Reshaping a nanobody against a small zinc finger protein

The surface our binder covers is a short stretch of beta strands, where exposed hydrophobic side chains lie beside acidic ones. It belongs to a small CPxCG-related zinc finger protein from Achromobacter. Everything I say about structures and binding comes from computed predictions, not from measurements.

Here is the target: MATCNDCSAIEPDKRGAAGHPHLVSLGEVRSMEAARKGARQELFVCARCDTEWEYTHDKRDETAGWRRVQPAREHTRG

And here is the starting nanobody, numbered sequentially along its chain: DVQLQESGGGLVQAGGSLRLSCAASGSLFSFNRVGWWRQAPGKEREFVARINSAGSTLLADSVKGRFTISIDSAENTLALQMNRLKPEDTAVYYCFALDGSMYWGQGTQVTVSS

Predicted structure:
């Protein structure tokens, strides 16, 4: 399914970057690592294009923010 | 016009198991995403698990290794098998389905006693 223009405009891995109005929260994602750091994660899905996003709130990490959820992938060697 | 009905909740001792079911009025395979979330009193909604349109599953870290999500195609039901239950799993569990619009059921209560 093609990623919509709004999802394509999200700047990943940047703390404080804007999302868009069609993201629907599927709720908090809790993990031991995030809790130790004082970070929180929330899972979203775009109601228009079905792309999944996690948002990590971590005031100590400039690269926190939006990250597209990916299935596990095997890297191929060149 | 899509109706979802959760069932299978109840009271269980810690370490026990429950299997939740969600019946849908339309084919579960027509949705881009089906899954479960839960909410305990005084807490925000917590993601539990989902199956996407490719059949790939995602489970929250808090339930990985204990819960399994699946679709029974013969019965057209979404299932959540919950093993090694803990008191912190106590919540109302909701199934959801997304096909451009989001649909939820009424929820089923799961209570885990120590």

At the outset, the binder's framework residues R45 and F47 make backbone hydrogen bonds with target E28, while its CDR loops meet the target's hydrophobic L26 and V45 and acidic D50 and E52. Each design is built on the best so far, which I call the parent.

We begin with N32Q/L58G. In CDR1, binder N32 hydrogen-bonds to target D50 and rests against it; in CDR2, L58 only grazes target L43. The pair is likely a setback. The model cannot place the binder reliably, and with a longer amide and a lost side chain arriving together, I can't blame either alone.

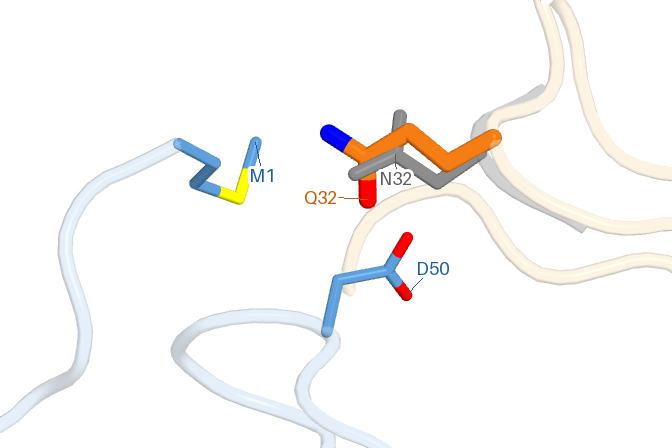
N32Q laid onto the parent's pose, with the old side chain gray, the new one orange, and target M1 and D50 blue. Dashes in these pictures mark polar contacts in a single prediction; the description keeps to bonds found in a majority of the models.

Next is R33P. This CDR1 arginine forms salt bridges with target D50 and E52 and a hydrogen bond to the D50 backbone. The mutation boosts predicted affinity for the target, and becomes the parent. Proline settles against target V45, and binder W37, L98 and M102 gain contacts with target L26, A47 and V24, respectively, though binder D61 leaves target S31. Closer hydrophobic packing, perhaps with a stiffer loop, seems to outweigh the salt bridges.

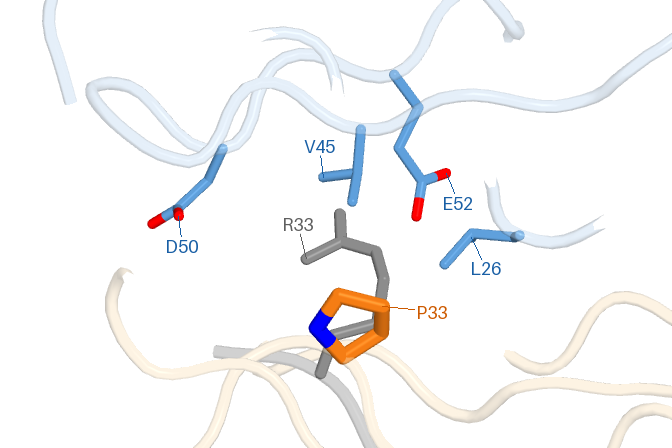
R33P with target L26, V45, D50 and E52.

L98H changes a CDR3 leucine that sits against target V24 and A47. This variant, set against the parent, is predicted to be a far weaker binder. No dependable pose emerges, plausibly because a polar ring suits those nonpolar neighbors poorly.

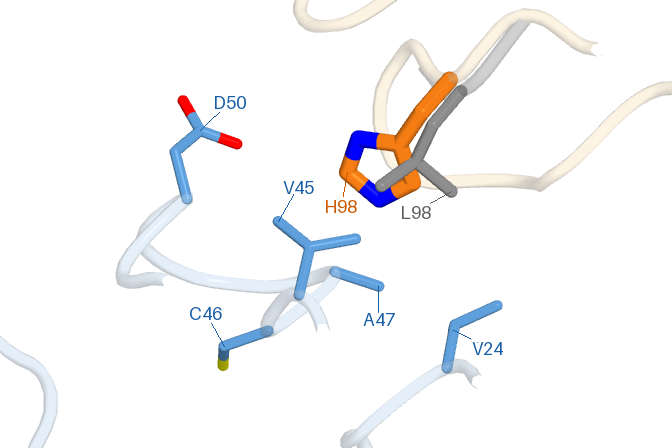
L98H laid onto the parent's pose, with target V24, V45, A47 and D50.

R50K swaps the CDR2 arginine that forms a salt bridge with target E52. On the prediction, I'd call it a heavy loser for binding, and the binder's placement becomes uncertain. Lysine keeps the charge, so arginine's reach and its flat, multiple-donor guanidinium group probably matter too.

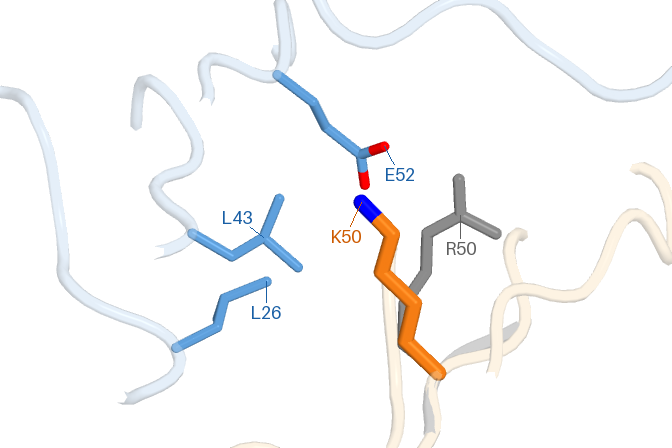
R50K laid onto the parent's pose, with target L26, L43 and E52.

With N32E we return to the asparagine that hydrogen-bonds to target D50. It is likely a major setback. The model finds no convincing arrangement, and I suspect repulsion between the new carboxylate and the target's aspartate.

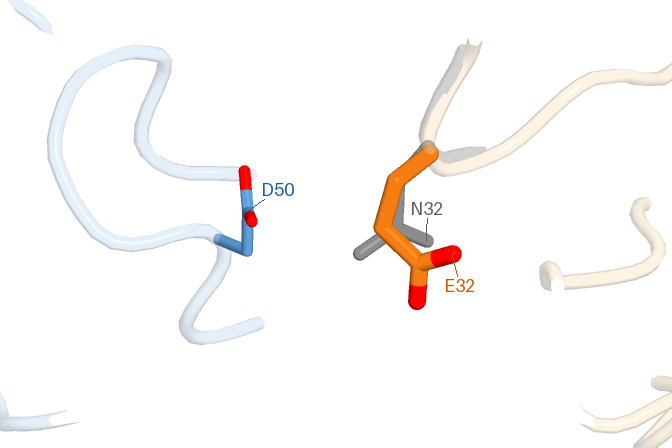
N32E laid onto the parent's pose, with target D50.

N32R replaces the same asparagine, and its bond to target D50, with a positive side chain. The mutation raises computed affinity, so we carry it forward. The arginine itself holds no steady contact. Instead, binder S53 gains a hydrogen bond to target D50, and binder P33 moves from target V45 to D50. A positive charge near this acidic patch may help even without direct pairing.

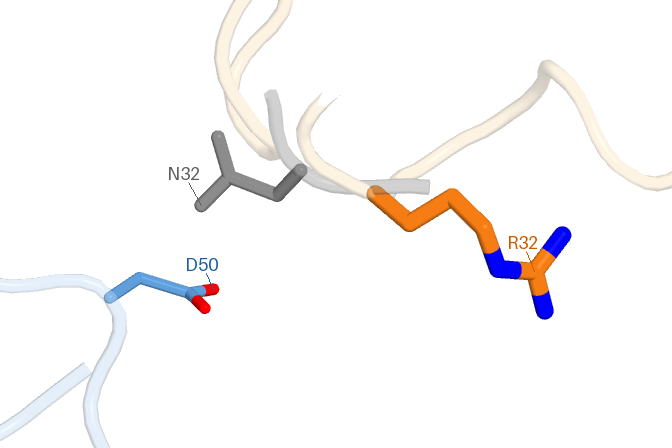
N32R with target D50.

Now take R50H/L98M. Binder R50 lies against target E52 in a salt bridge, and binder L98 touches target V45 and A47. Compared with the parent, this variant is expected to bind far more weakly, and it has no trustworthy pose. Histidine is short and mostly neutral, and methionine is more flexible than leucine; either could be responsible.

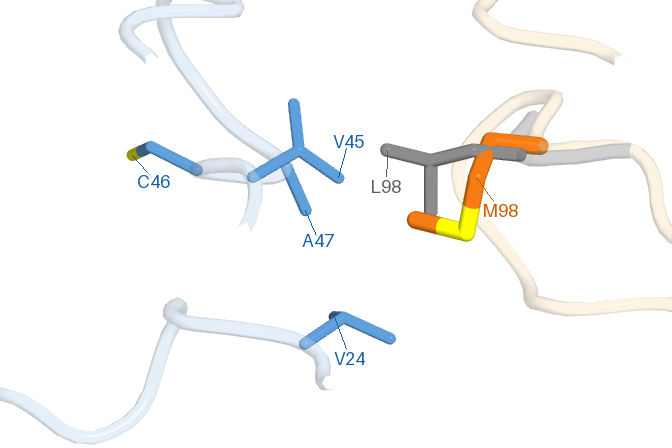
L98M from R50H/L98M, laid onto the parent's pose, with target V24, V45, C46 and A47.

R50V/L98V puts valine at those two positions, facing target E52 and the target's V45 and A47. I'd call it a big loser for predicted binding. Again the complex is poorly defined. Valine cannot make the salt bridge and may fall short of the hydrophobic patch, but the design doesn't separate these effects.

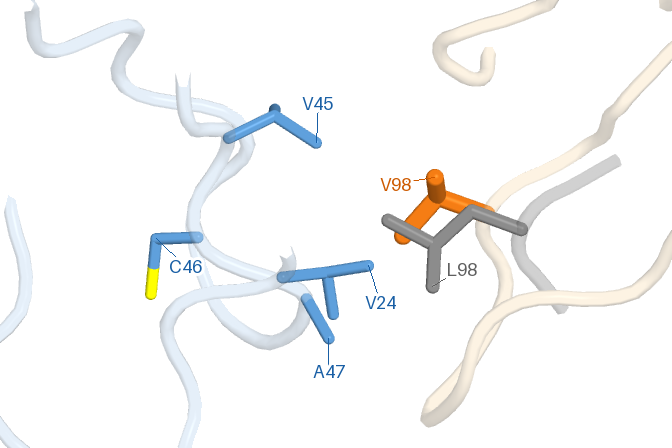
L98V from R50V/L98V, with target V24, V45, C46 and A47.

In A54R/M102L, the CDR2 alanine has no lasting contact, while the CDR3 methionine leans on target V24. The pair is likely an improvement, and it becomes the parent. Leucine keeps the V24 contact, the arginine finds no regular partner, and binder R45 gains a hydrogen bond to target S25. Firmer packing or added positive charge could explain it, and neither is tested alone.

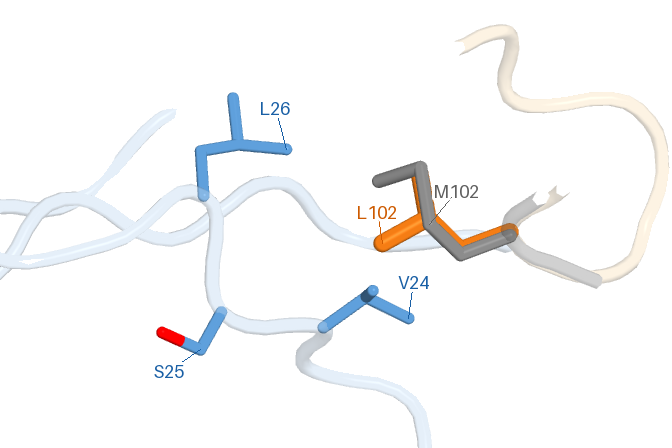
M102L from A54R/M102L, with target V24, S25 and L26.

S56T adds a methyl group to a CDR2 serine that hydrogen-bonds to E74, in the target's C-terminal tail. The mutation leaves predicted affinity about the same, and the parent stays. Threonine gives up that bond and rests on target H75, apparently an even trade.

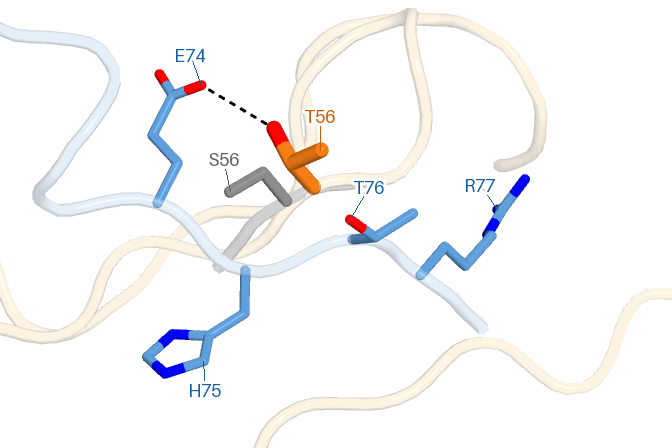
S56T with target E74, H75, T76 and R77.

N52H alters another CDR2 residue hydrogen-bonded to target E74. The variant is modelled as a roughly equivalent binder, so we don't adopt it. Histidine just brushes target E52, and the pose shifts. Binder R32 gains a salt bridge to target D50 and P33 returns to target V45, while binder R45 and S53 lose hydrogen bonds to target S25 and D50. The gains and losses seem to cancel.

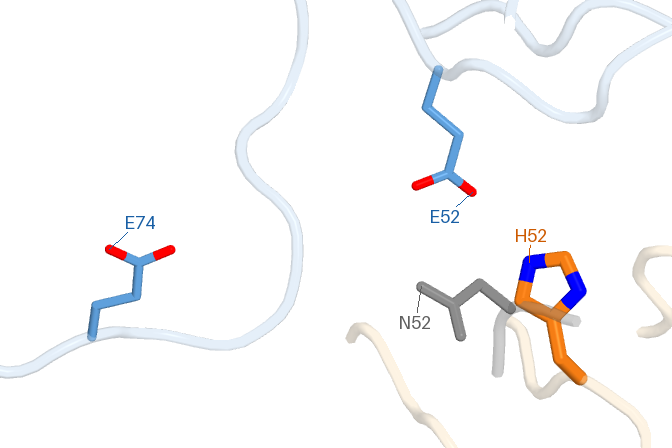
N52H with target E52 and E74.

F96I changes the CDR3 phenylalanine that lies on target L26. Going by the model, I'd call it a severe loser for binding. No reliable pose remains, which suggests that a smaller, branched side chain cannot replace the ring's broad face.

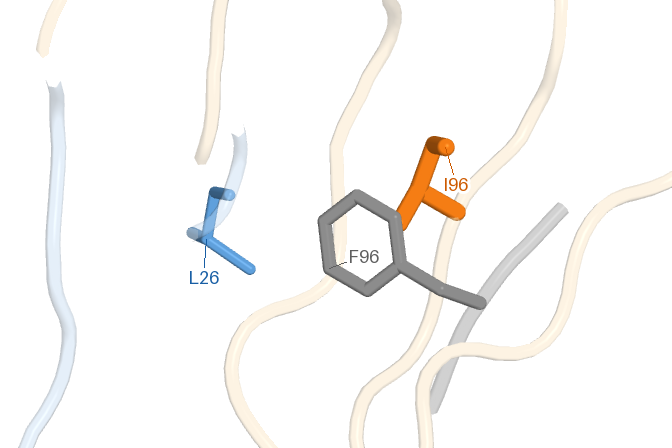
F96I with target L26.

G55R/S56K changes two CDR2 neighbors: the glycine has no consistent contact, and the serine hydrogen-bonds to target E74. This is likely an improvement, and we keep both substitutions. K56 lies along target E74 and H75 and hydrogen-bonds to target T76, while R55 skims target H75, T76 and R77. Binder R32 now forms a salt bridge with target D50, P33 moves from D50 to target V45, and L98 leaves V45. Long, basic side chains appear to suit the tail around E74, though I can't divide the credit.

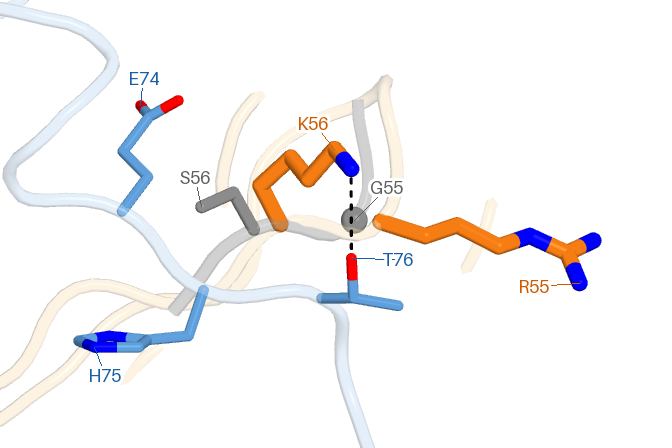
G55R/S56K with target E74, H75 and T76.

F96L tries leucine in place of the ring that covers target L26. The mutation sharply compromises predicted affinity, leaving the binder without a well-defined position. As with isoleucine, hydrophobicity alone seems insufficient; the ring's size or shape probably counts.

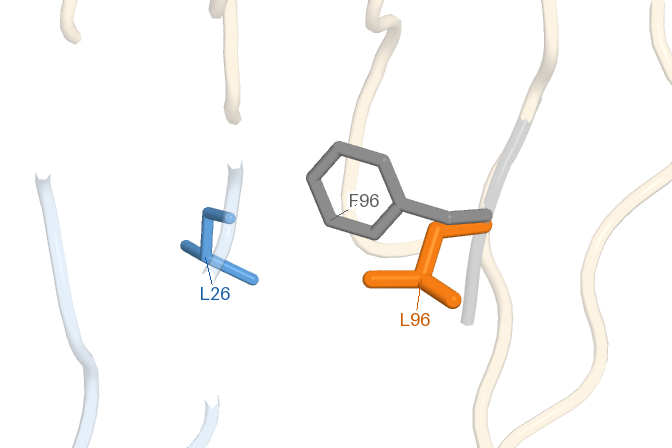
F96L laid onto the parent's pose, with target L26.

Consider R32H/L58G. Binder R32 pairs with target D50 and hydrogen-bonds to the backbone of target A47, and binder L58 now rests on target R73. Against the parent, the variant is predicted to be a weaker binder. Histidine still touches and hydrogen-bonds to D50, but the salt bridge and backbone bond go, and glycine holds nothing. Binder R50 and N52 also lose contacts with target E74, as does binder E44 with target E28. Either substitution could be loosening the interface.

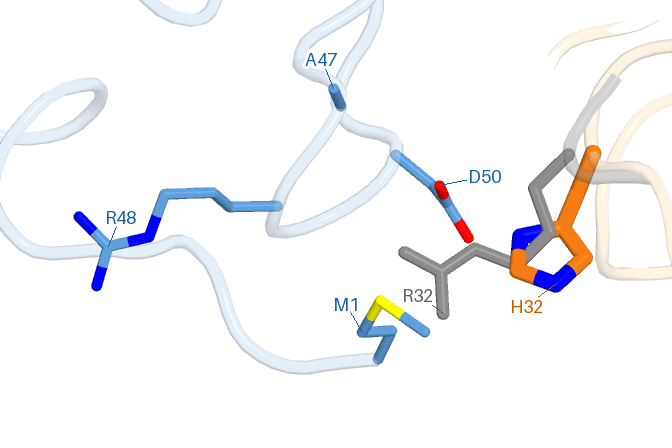
R32H from R32H/L58G, with target M1, A47, R48 and D50.

L58D changes only that leucine against target R73. I'd call it a heavy loser in the prediction, with no credible pose. You might expect aspartate to pair with the arginine, but it removes nonpolar surface and brings negative charge near target E52, and those costs may dominate.

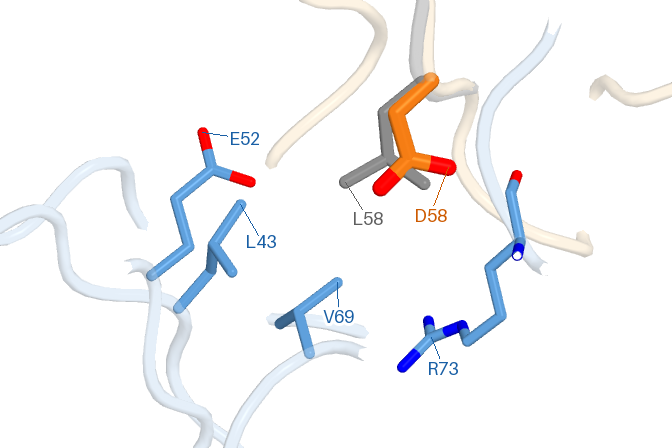
L58D laid onto the parent's pose, with target L43, E52, V69 and R73.

L98F enlarges the leucine that contacts target V24 and A47. It is likely a setback. Phenylalanine keeps both contacts and adds target V45, and binder P33 reaches target L26, but binder R50 no longer packs against target E74. The extra bulk may disturb the fit elsewhere, so touching more is no guarantee.

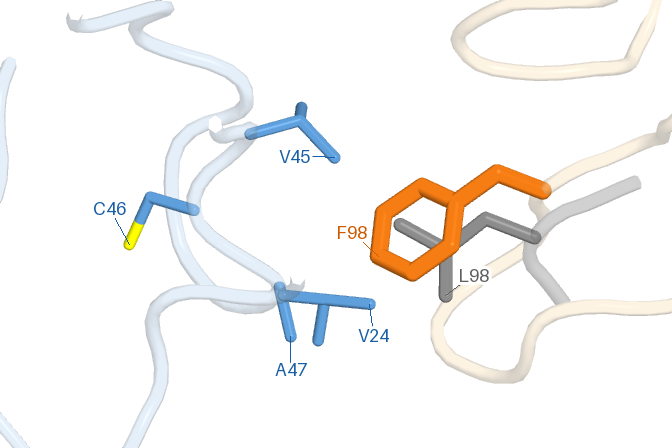
L98F with target V24, V45, C46 and A47.

R55L replaces the arginine that lightly touches target H75, T76 and R77. The mutation lowers computed affinity. Leucine still grazes H75 and T76, but binder R32 loses its salt bridge to target D50. Binder P33 slips from target V45 to D50, while L98 and L102 pick up target V45 and L26. The slight local contacts don't explain the result; the arginine may act through its charge or by influencing the pose.

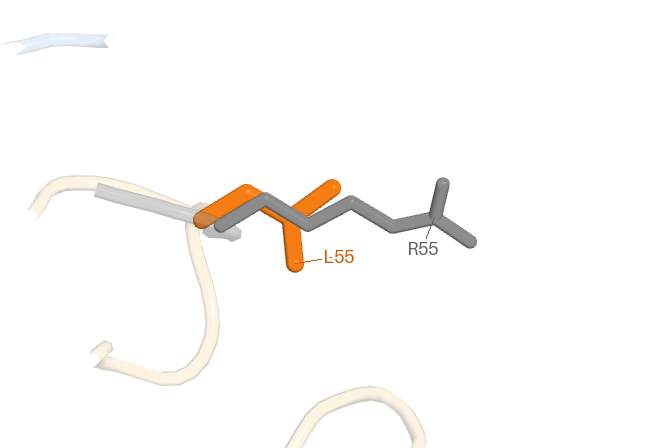
R55L, with no target residue close enough to be drawn.

R50F replaces an arginine that now forms salt bridges with both target E52 and E74. Beside the parent, this variant is expected to be a far weaker binder. The ring lies against target L26 and E52, and the pose shifts. Binder N52, L58 and L98 gain contacts with target E52, L43 and V45, while R32, P33 and E44 lose packing on target D50, V45 and E28. The new contacts apparently cannot repay the loss of a charge shared between two carboxylates.

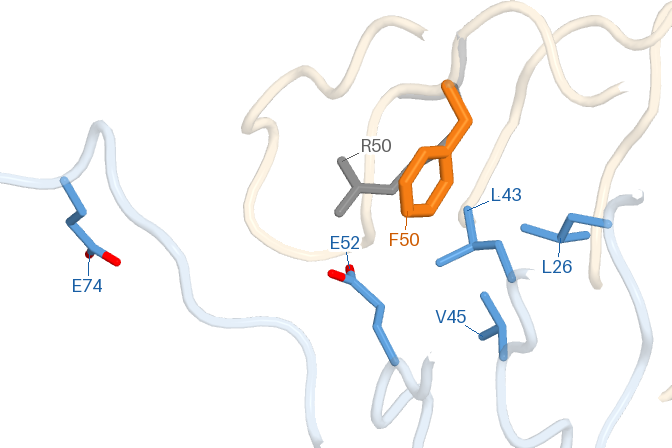
R50F with target L26, L43, V45, E52 and E74.

The best design is therefore the one carrying N32R/R33P/A54R/G55R/S56K/M102L. It is predicted to bind far better than the start, with a confidently modelled interface.

Its sequence is: DVQLQESGGGLVQAGGSLRLSCAASGSLFSFRPVGWWRQAPGKEREFVARINSRRKTLLADSVKGRFTISIDSAENTLALQMNRLKPEDTAVYYCFALDGSLYWGQGTQVTVSS

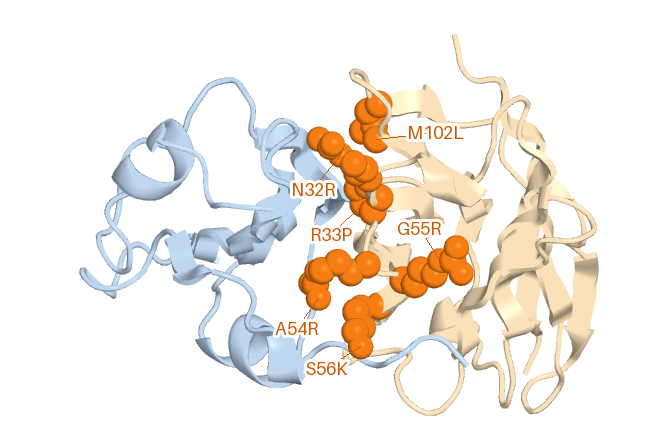
The final complex, with the target pale blue, the binder pale orange, and side chains that differ from the start as orange spheres.

So what does this target want? On its hydrophobic strands, the predictions favor closely fitted nonpolar side chains: phenylalanine at binder 96 over target L26, leucine at 98 against target V24 and A47, and proline at 33 against target V45. Binder W37, F47 and L102 extend that patch, and the framework's backbone bonds to target E28 persist from start to finish, although their importance goes untested.

Around the acidic residues, the predictions favor positive charge. Arginine at binder 50 bridges target E52 and E74, and arginine at 32 meets target D50. Basic residues at binder 54 to 56 face the tail, with R54 ultimately pairing with target E74, though only R55 is tested on its own. Leucine at binder 58 rests on target R73.

The predictions argue against acids at binder 32 and 58, aliphatic replacements for F96, polar or bulkier rings at 98, leucine at 55, and giving up R50, even for lysine. Binder 52 and 56 appear more forgiving, at least of the histidine and threonine tried there.